Biochemist: The target is a DUF4440 domain-containing protein from Actinomycetes: MESSSQRHELIRREPIFHHPELIWDASSFDEQIAEDFNEVGASGRCYSRSEVKEIVLGRLKGTHADSLTDGYRIEGAESRILADDVVQVLYTLRTPSRVTRRSTLYRRRDSTWQAVFHQGTVVEGATG

The starting design is a 70-residue minibinder: SRIREILKRIIDRMKRILRRMLRALYMARREVRRAGSSGENQAIDEILSAMIDTLRDRLDRLNQLRFALQ

The predicted pose of the binder on its target:
């Protein structure tokens, strides 16, 4: 049983999609992101898995901007065991322009964990 | 300030180097895990994981410094 160590590794994947050392191509994306993944952006727009994949791979090719280039800070990161094979990671993401609350749901498949859902919410009137 | 901009460039270069090293380590660990759960593979996994942990800590510290230089 390595759930505490595994949860620590899940927290290290955050902010999700901004770690080219973890996701560097389509294959590594498919290993870490569930086939039923979707996302609610901090502004309320919903993104399908294929839309997120295109954005992430485009960022790696330099055809999309990375909003976290100017730096960021994660605050209050925690993990919650919701089921034997489901973990939720919660945190606050601070950038120079805004503060958002973030939630990522991970599901275990065999011996690996995949993200199944991500949602951000803007903290009104807050920056940095 | 001029010094702040120089530091930002140095940090961004160091982050790129660390990310390349980490990618190689993650790829190696993935191959070890695909090869099965022998005692040798477990020992190799532990070494790779320790190296990953060390480099992740360095990368996390660089991200924090980059934010502080805003």
């Amino acid at each position: 049983m390595e759930s505490s160590s595994q949860r620590h590794e899940l927290i290290r994947r955050e902010p999700i999609f901004h770690h080219p050392e973890l996701i560097w191509d389509a294959s590594s994306f498919d290993e870490q992101i569930a086939e039923d993944f979707n996302e609610v952006g901090a502004s309320g727009r919903c993104y399908s898995r294929s839309e997120v994949k295109e954005i992430v791979l485009g960022r790696l090719k330099g055809t999309h901007a990375d909003s976290l280039t100017d730096g960021y800070r994660i605050e209050g990161a925690e993990s919650r065991i919701l089921a034997d094979d489901v973990v939720q990671v919660l945190y606050t993401l601070r950038t120079p322009s805004r503060v958002t609350r973030r939630s990522t749901l991970y599901r275990r498949r065999d011996s690996t964990w995949q993200a199944v859902f991500h949602q951000g919410t803007v903290v009104e009137g807050a920056t940095g | 300030s001029r010094i702040r901009e120089i530091l930002k460039r140095i940090i961004d270069r160091m982050k790129r180097i660390l990310r390349r090293m980490l990618r190689a380590l993650y790829m190696a660990r993935r191959e070890v895990r695909r090869a099965g759960s022998s005692g040798e593979n477990q020992a190799i996994d532990e070494i790779l994981s320790a190296m990953i942990d060390t480099l992740r800590d360095r990368l996390d510290r660089l991200n924090q410094l980059r934010f502080a230089l805003q």

Where do they meet?

Structural biologist: The binder's first helix lies against the target loop from Pro20 to Trp24 and reaches target Glu9 and Glu31. Its second helix runs from target Arg12 to a patch around Asp70, Tyr72 and Pro96. All the structures and binding effects here are computed predictions, not laboratory measurements.

Biochemist: What does the first step, Y26L, do?

Structural biologist: Binder Tyr26, in the first helix, rests against target Glu21 and Leu22. With leucine, predicted affinity falls. The smaller side chain keeps Glu21 but loses Leu22, so the ring's reach probably matters. The starting design remains the incumbent, the best so far, on which each new swap is made.

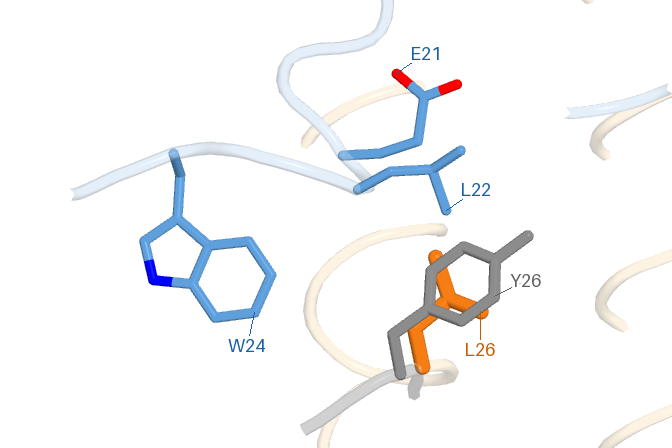
Y26L beside target Glu21, Leu22 and Trp24, with the old side chain gray, the new one orange and target residues blue. These views use one predicted model apiece and draw its polar contacts as dashes; the text goes by what most predictions agree on, which may be fewer bonds.

Biochemist: And Q70R, at the binder's tail?

Structural biologist: Gln70 touches target Asp70 and Pro96 and hydrogen-bonds to the Asp70 backbone. Predicted affinity is about unchanged, so the incumbent stays. Arginine keeps only Pro96, which suggests that the hydrogen bond adds little.

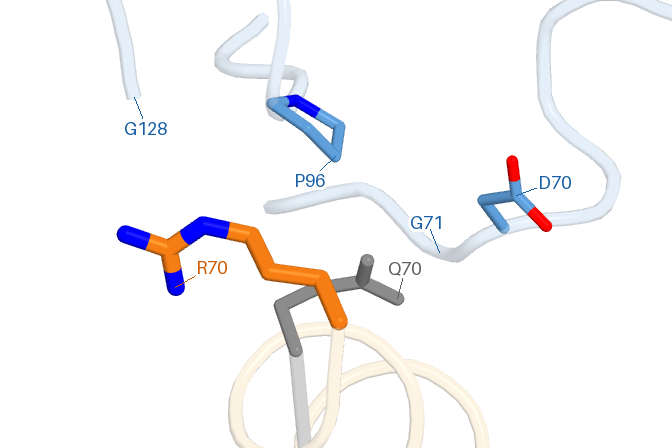
Q70R near target Asp70, Gly71 and Pro96.

Biochemist: What about R34H together with L59K?

Structural biologist: Arg34, in the first helix, forms a salt bridge with target Glu31, while Leu59, in the second, only grazes target Glu21. The predicted effect is negative, and neither swap is kept. His34 has no stable partner. Lys59 bonds to target His19 and pairs with Glu21, but binder Arg19 loses Glu21. The lysine may simply displace an existing partner, though the two swaps can't be judged separately.

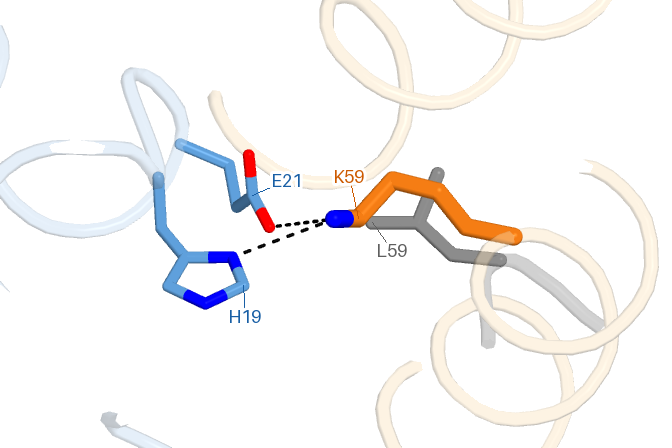
L59K with target His19 and Glu21.

Biochemist: How does R30L fare?

Structural biologist: Arg30, in the first helix, lies against target Glu31 in a salt bridge. The modelled interface is about as good with leucine, and the incumbent stands. Leu30 makes no lasting contact, so that bridge looks dispensable, as exposed ion pairs often are.

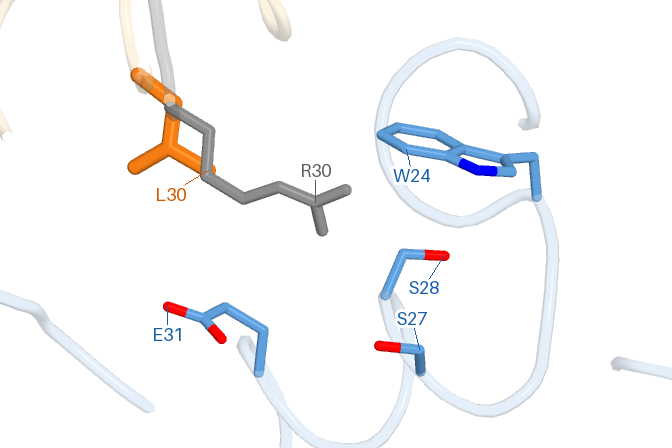
R30L near target Trp24, Ser27, Ser28 and Glu31.

Biochemist: And L59H on its own?

Structural biologist: This again replaces the leucine that just brushes target Glu21. The design is predicted to bind far more weakly and is dropped. It has no reliable placement on the target, so contacts can't explain the loss. Perhaps leucine supports the binder's own helical structure better than histidine does.

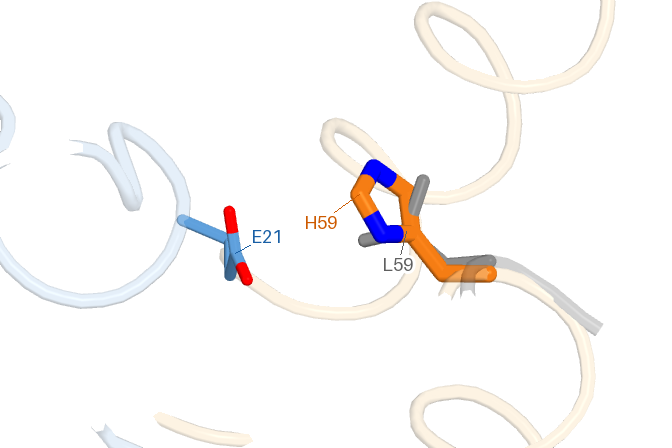
L59H beside target Glu21.

Biochemist: What happens with R23Y and D53E together?

Structural biologist: Arg23, in the first helix, hydrogen-bonds to the backbone of target Pro20 and leans on Trp24. Asp53, in the second, pairs with target Arg12. Predicted affinity rises, making this the incumbent. Tyr23 lies against target Glu21 and Trp24, while Glu53 keeps Arg12 and adds packing and a hydrogen bond with target His8. Elsewhere, binder Asp60 gains a bridge to Arg12 and binder Asn63 a backbone bond with target Tyr72, although binder Arg34 loses Glu31. Aromatic packing or the longer acid could each be helping.

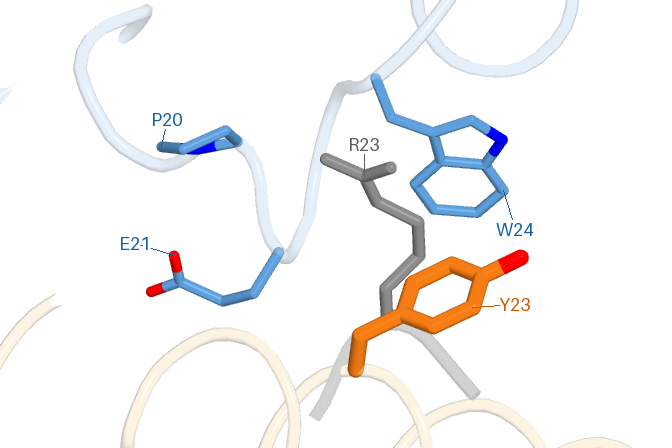
R23Y with target Pro20, Glu21 and Trp24.

Biochemist: What about R56P with R66M?

Structural biologist: Both are in the second helix. Arg56 bonds to the target's Arg12 backbone, His19 and Glu21. Arg66 pairs with target Asp70 and touches Gly71. The modelled interface deteriorates sharply, and the pair is discarded. No trustworthy binding arrangement emerges. Proline lacks the amide hydrogen that a helix needs, which makes it a suspect, but losing the Asp70 bridge may also contribute.

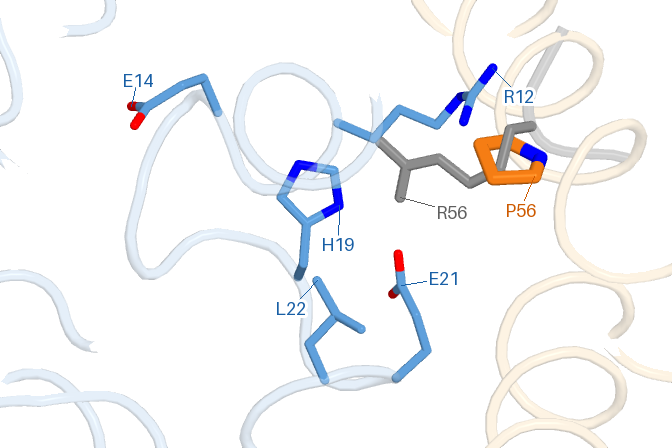
R56P near target Arg12, His19 and Glu21.

Biochemist: And R19H, in the first helix?

Structural biologist: Binder Arg19 touches target Pro20, pairs with Glu21 and bonds to the His18 backbone. The swap is expected to enhance affinity and is carried forward. The new histidine keeps Pro20 and hydrogen-bonds to Glu21, while binder Arg56 lets go of target His19 and Glu21. A compact ring may suit this loop, but with salt bridges disappearing, the contacts alone don't explain the gain.

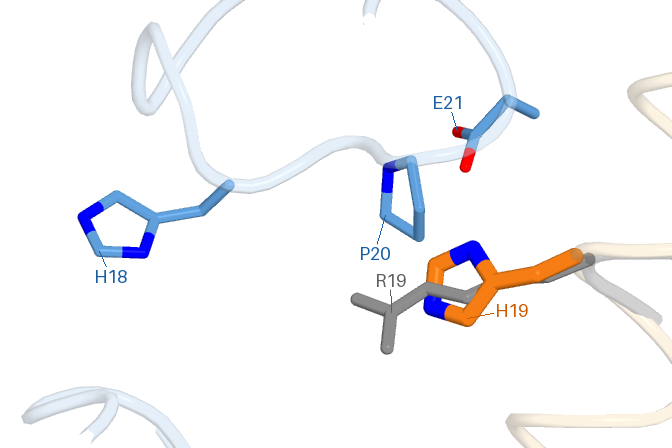
R19H with target His18, Pro20 and Glu21.

Biochemist: What does R56Q do?

Structural biologist: Binder Arg56 now sits against target Arg12 and bonds to its backbone, putting like charges close together. The predicted effect is neutral, so arginine stays. Gln56 still touches Arg12 and hydrogen-bonds to it through its own backbone. A positive charge seems unnecessary here.

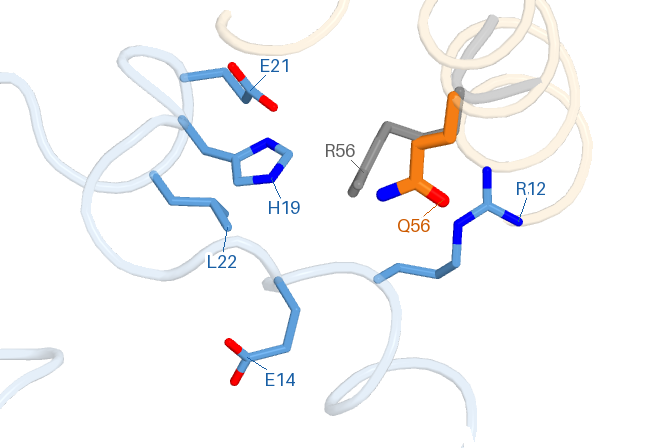
R56Q near target Arg12, His19 and Glu21.

Biochemist: And S49T?

Structural biologist: Ser49, in the second helix, has no persistent contact with the target. Predicted affinity holds level, and the incumbent is retained. Threonine finds no partner either. Binder Gln70 loses its bond to the target Asp70 backbone, again at no apparent cost.

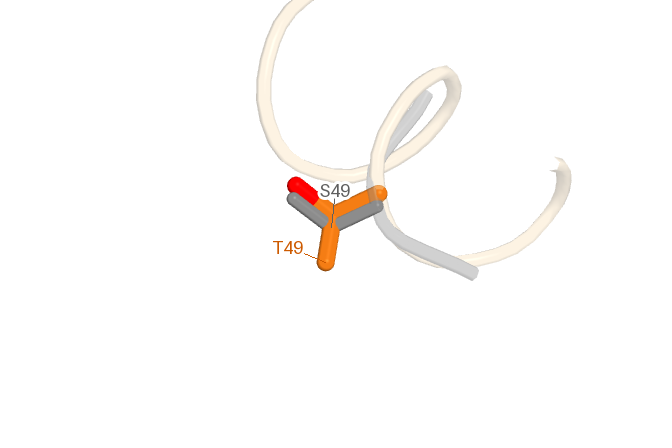
S49T, with no target residue close enough to draw.

Biochemist: How about N63R?

Structural biologist: Asn63, in the second helix, nestles against target Tyr72, with hydrogen bonds that include one between their backbones. The swap is expected to reduce affinity greatly and is rejected. Arg63 still touches Tyr72 but gives up those bonds, reaching instead to target His19 and Glu21. Binder His19 and Tyr23 lose their links to Glu21, and binder Met27 leaves target Trp24. The long cation apparently sacrifices a close fit and unsettles the first helix too.

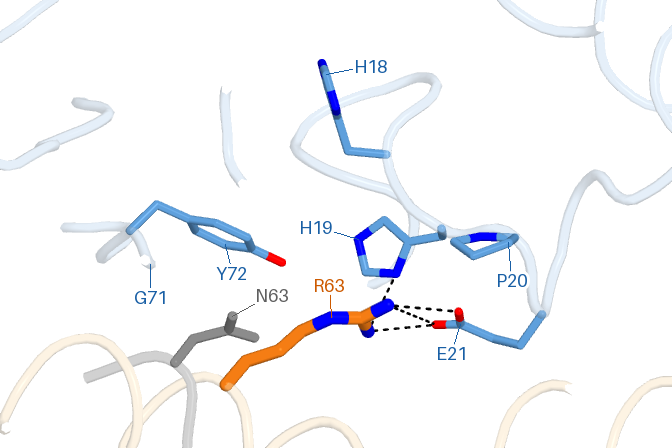
N63R among target His19, Glu21 and Tyr72.

Biochemist: What comes of D60M with R66M?

Structural biologist: Along the second helix, Asp60 pairs with target Arg12, and Arg66 with target Asp70. Predicted affinity falls steeply, so the incumbent stays. The variant has no dependable docked position. Methionine can replace neither salt bridge, which is a plausible cause. R66M also featured in the earlier large loss, but neither step isolates it.

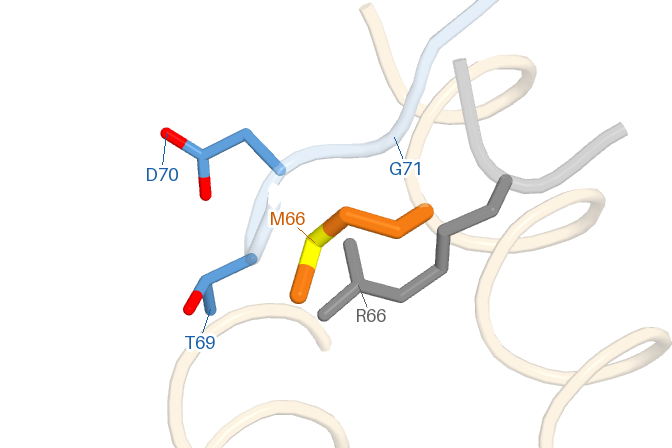
R66M beside target Thr69, Asp70 and Gly71.

Biochemist: And Q70K?

Structural biologist: The incumbent's terminal Gln70 still contacts target Asp70 and Pro96. Predicted binding hardly moves, and glutamine is kept. Lysine, like arginine, touches only Pro96. Neither pairs with Asp70, which may be why the added charge brings nothing.

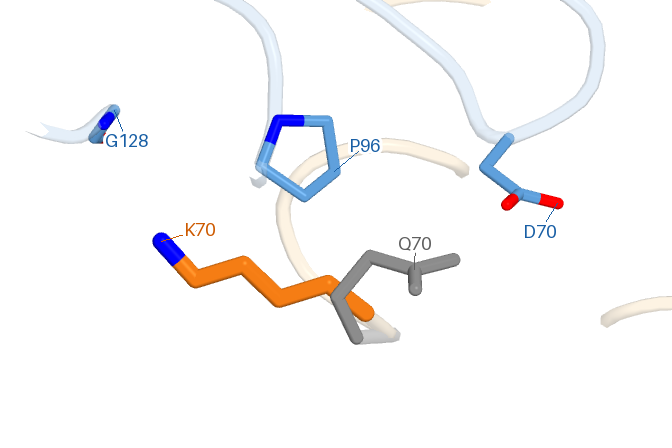
Q70K near target Asp70, Pro96 and Gly128.

Biochemist: What about L22K?

Structural biologist: Binder Leu22, in the first helix, rests against target Glu21. The predicted effect is strongly negative, and leucine stays. No convincing complex forms in the model, so there are no new contacts to interpret. Lysine could in principle pair with the glutamate, but nonpolar packing, against the target or within the binder, may matter more.

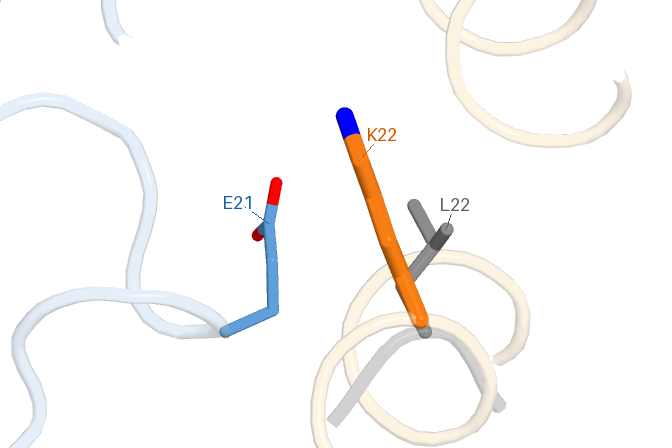
L22K laid onto the earlier design's pose, beside target Glu21.

Biochemist: How does F67M turn out?

Structural biologist: Phe67, late in the second helix, covers target Gly71, Tyr72, Arg94, Thr95, Pro96 and Gly128. The variant is predicted to bind more tightly and becomes the incumbent. Met67 gives up Arg94 and Gly128 but keeps the rest, and its backbone bonds to that of target Asp70 as binder Gln70 loses its own bond there. The flexible side chain may let the helix end settle better against the loop.

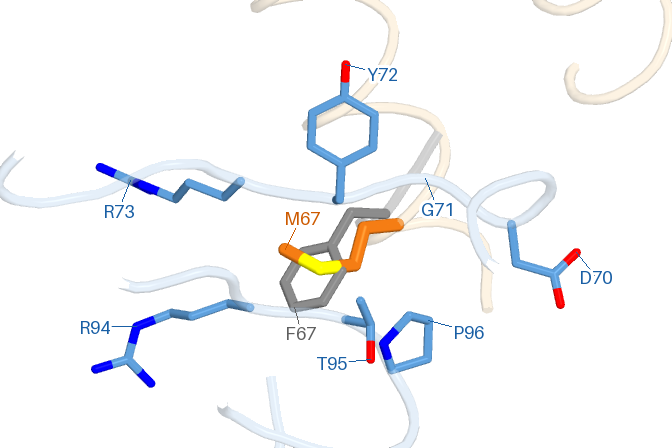
F67M with target Asp70, Gly71, Tyr72, Thr95 and Pro96.

Biochemist: And E53D?

Structural biologist: Binder Glu53 packs and bonds with target His8 and pairs with Arg12. Restoring aspartate leaves predicted affinity much the same, so glutamate remains. Asp53 keeps the hydrogen bond and the bridge, but loses the packing and sits near the like charge of target Glu9. Either acid seems to serve, hinting that Tyr23 drove the earlier joint gain, although the background has since changed.

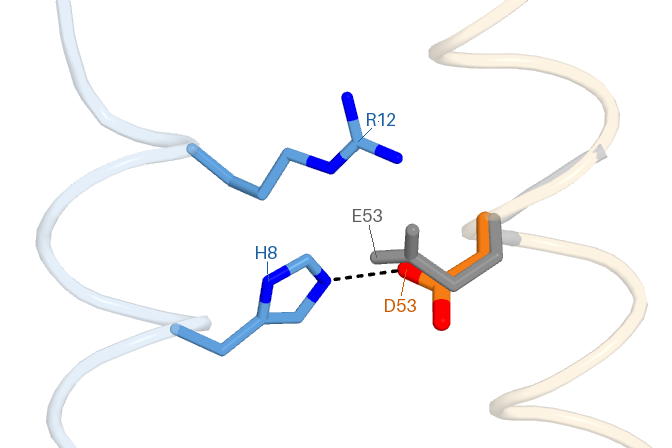
E53D with target His8 and Arg12.

Biochemist: Which design is best overall?

Structural biologist: The one carrying R19H, R23Y, D53E and F67M, which has a confidently modelled interface and is predicted to bind far more tightly than the start: SRIREILKRIIDRMKRILHRMLYALYMARREVRRAGSSGENQAIDEILSAMIETLRDRLDRLNQLRMALQ

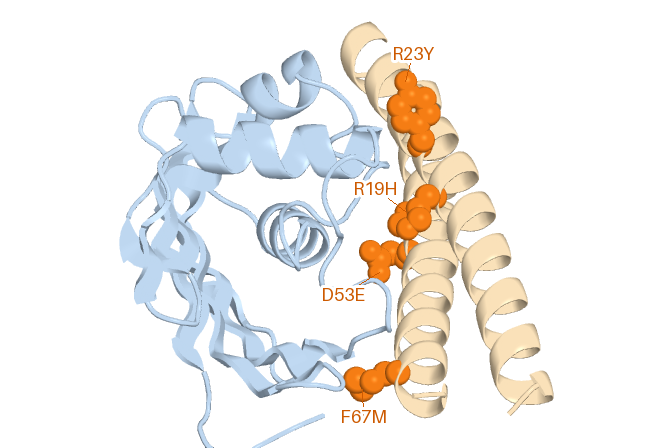
The final complex, with the target pale blue, the binder pale orange and the side chains changed from the start as orange spheres.

Biochemist: So what does this target want from a binder?

Structural biologist: On the first helix, the predictions favor rings and nonpolar side chains against the target's Pro20 to Trp24 loop: histidine at 19, leucine at 22 and tyrosines at 23 and 26. On the second, they favor acids facing target Arg12, with either length at 53 and with Asp57 and Asp60 also forming bridges. They favor a short hydrogen-bonding asparagine at 63 for target Tyr72, and flexible methionine at 67 for the patch by target Pro96. Binder Arg66, opposite target Asp70, is probably worth keeping, as is Leu59 despite its slight contact.

Binder positions 30, 49 and 70 tolerate the swaps tried, and 56 accepts glutamine. The predictions argue against shrinking Tyr26 to leucine, adding cations near target Glu21 at 22 or 63, removing the charges at 60 and 66 together and, probably, putting proline inside a helix.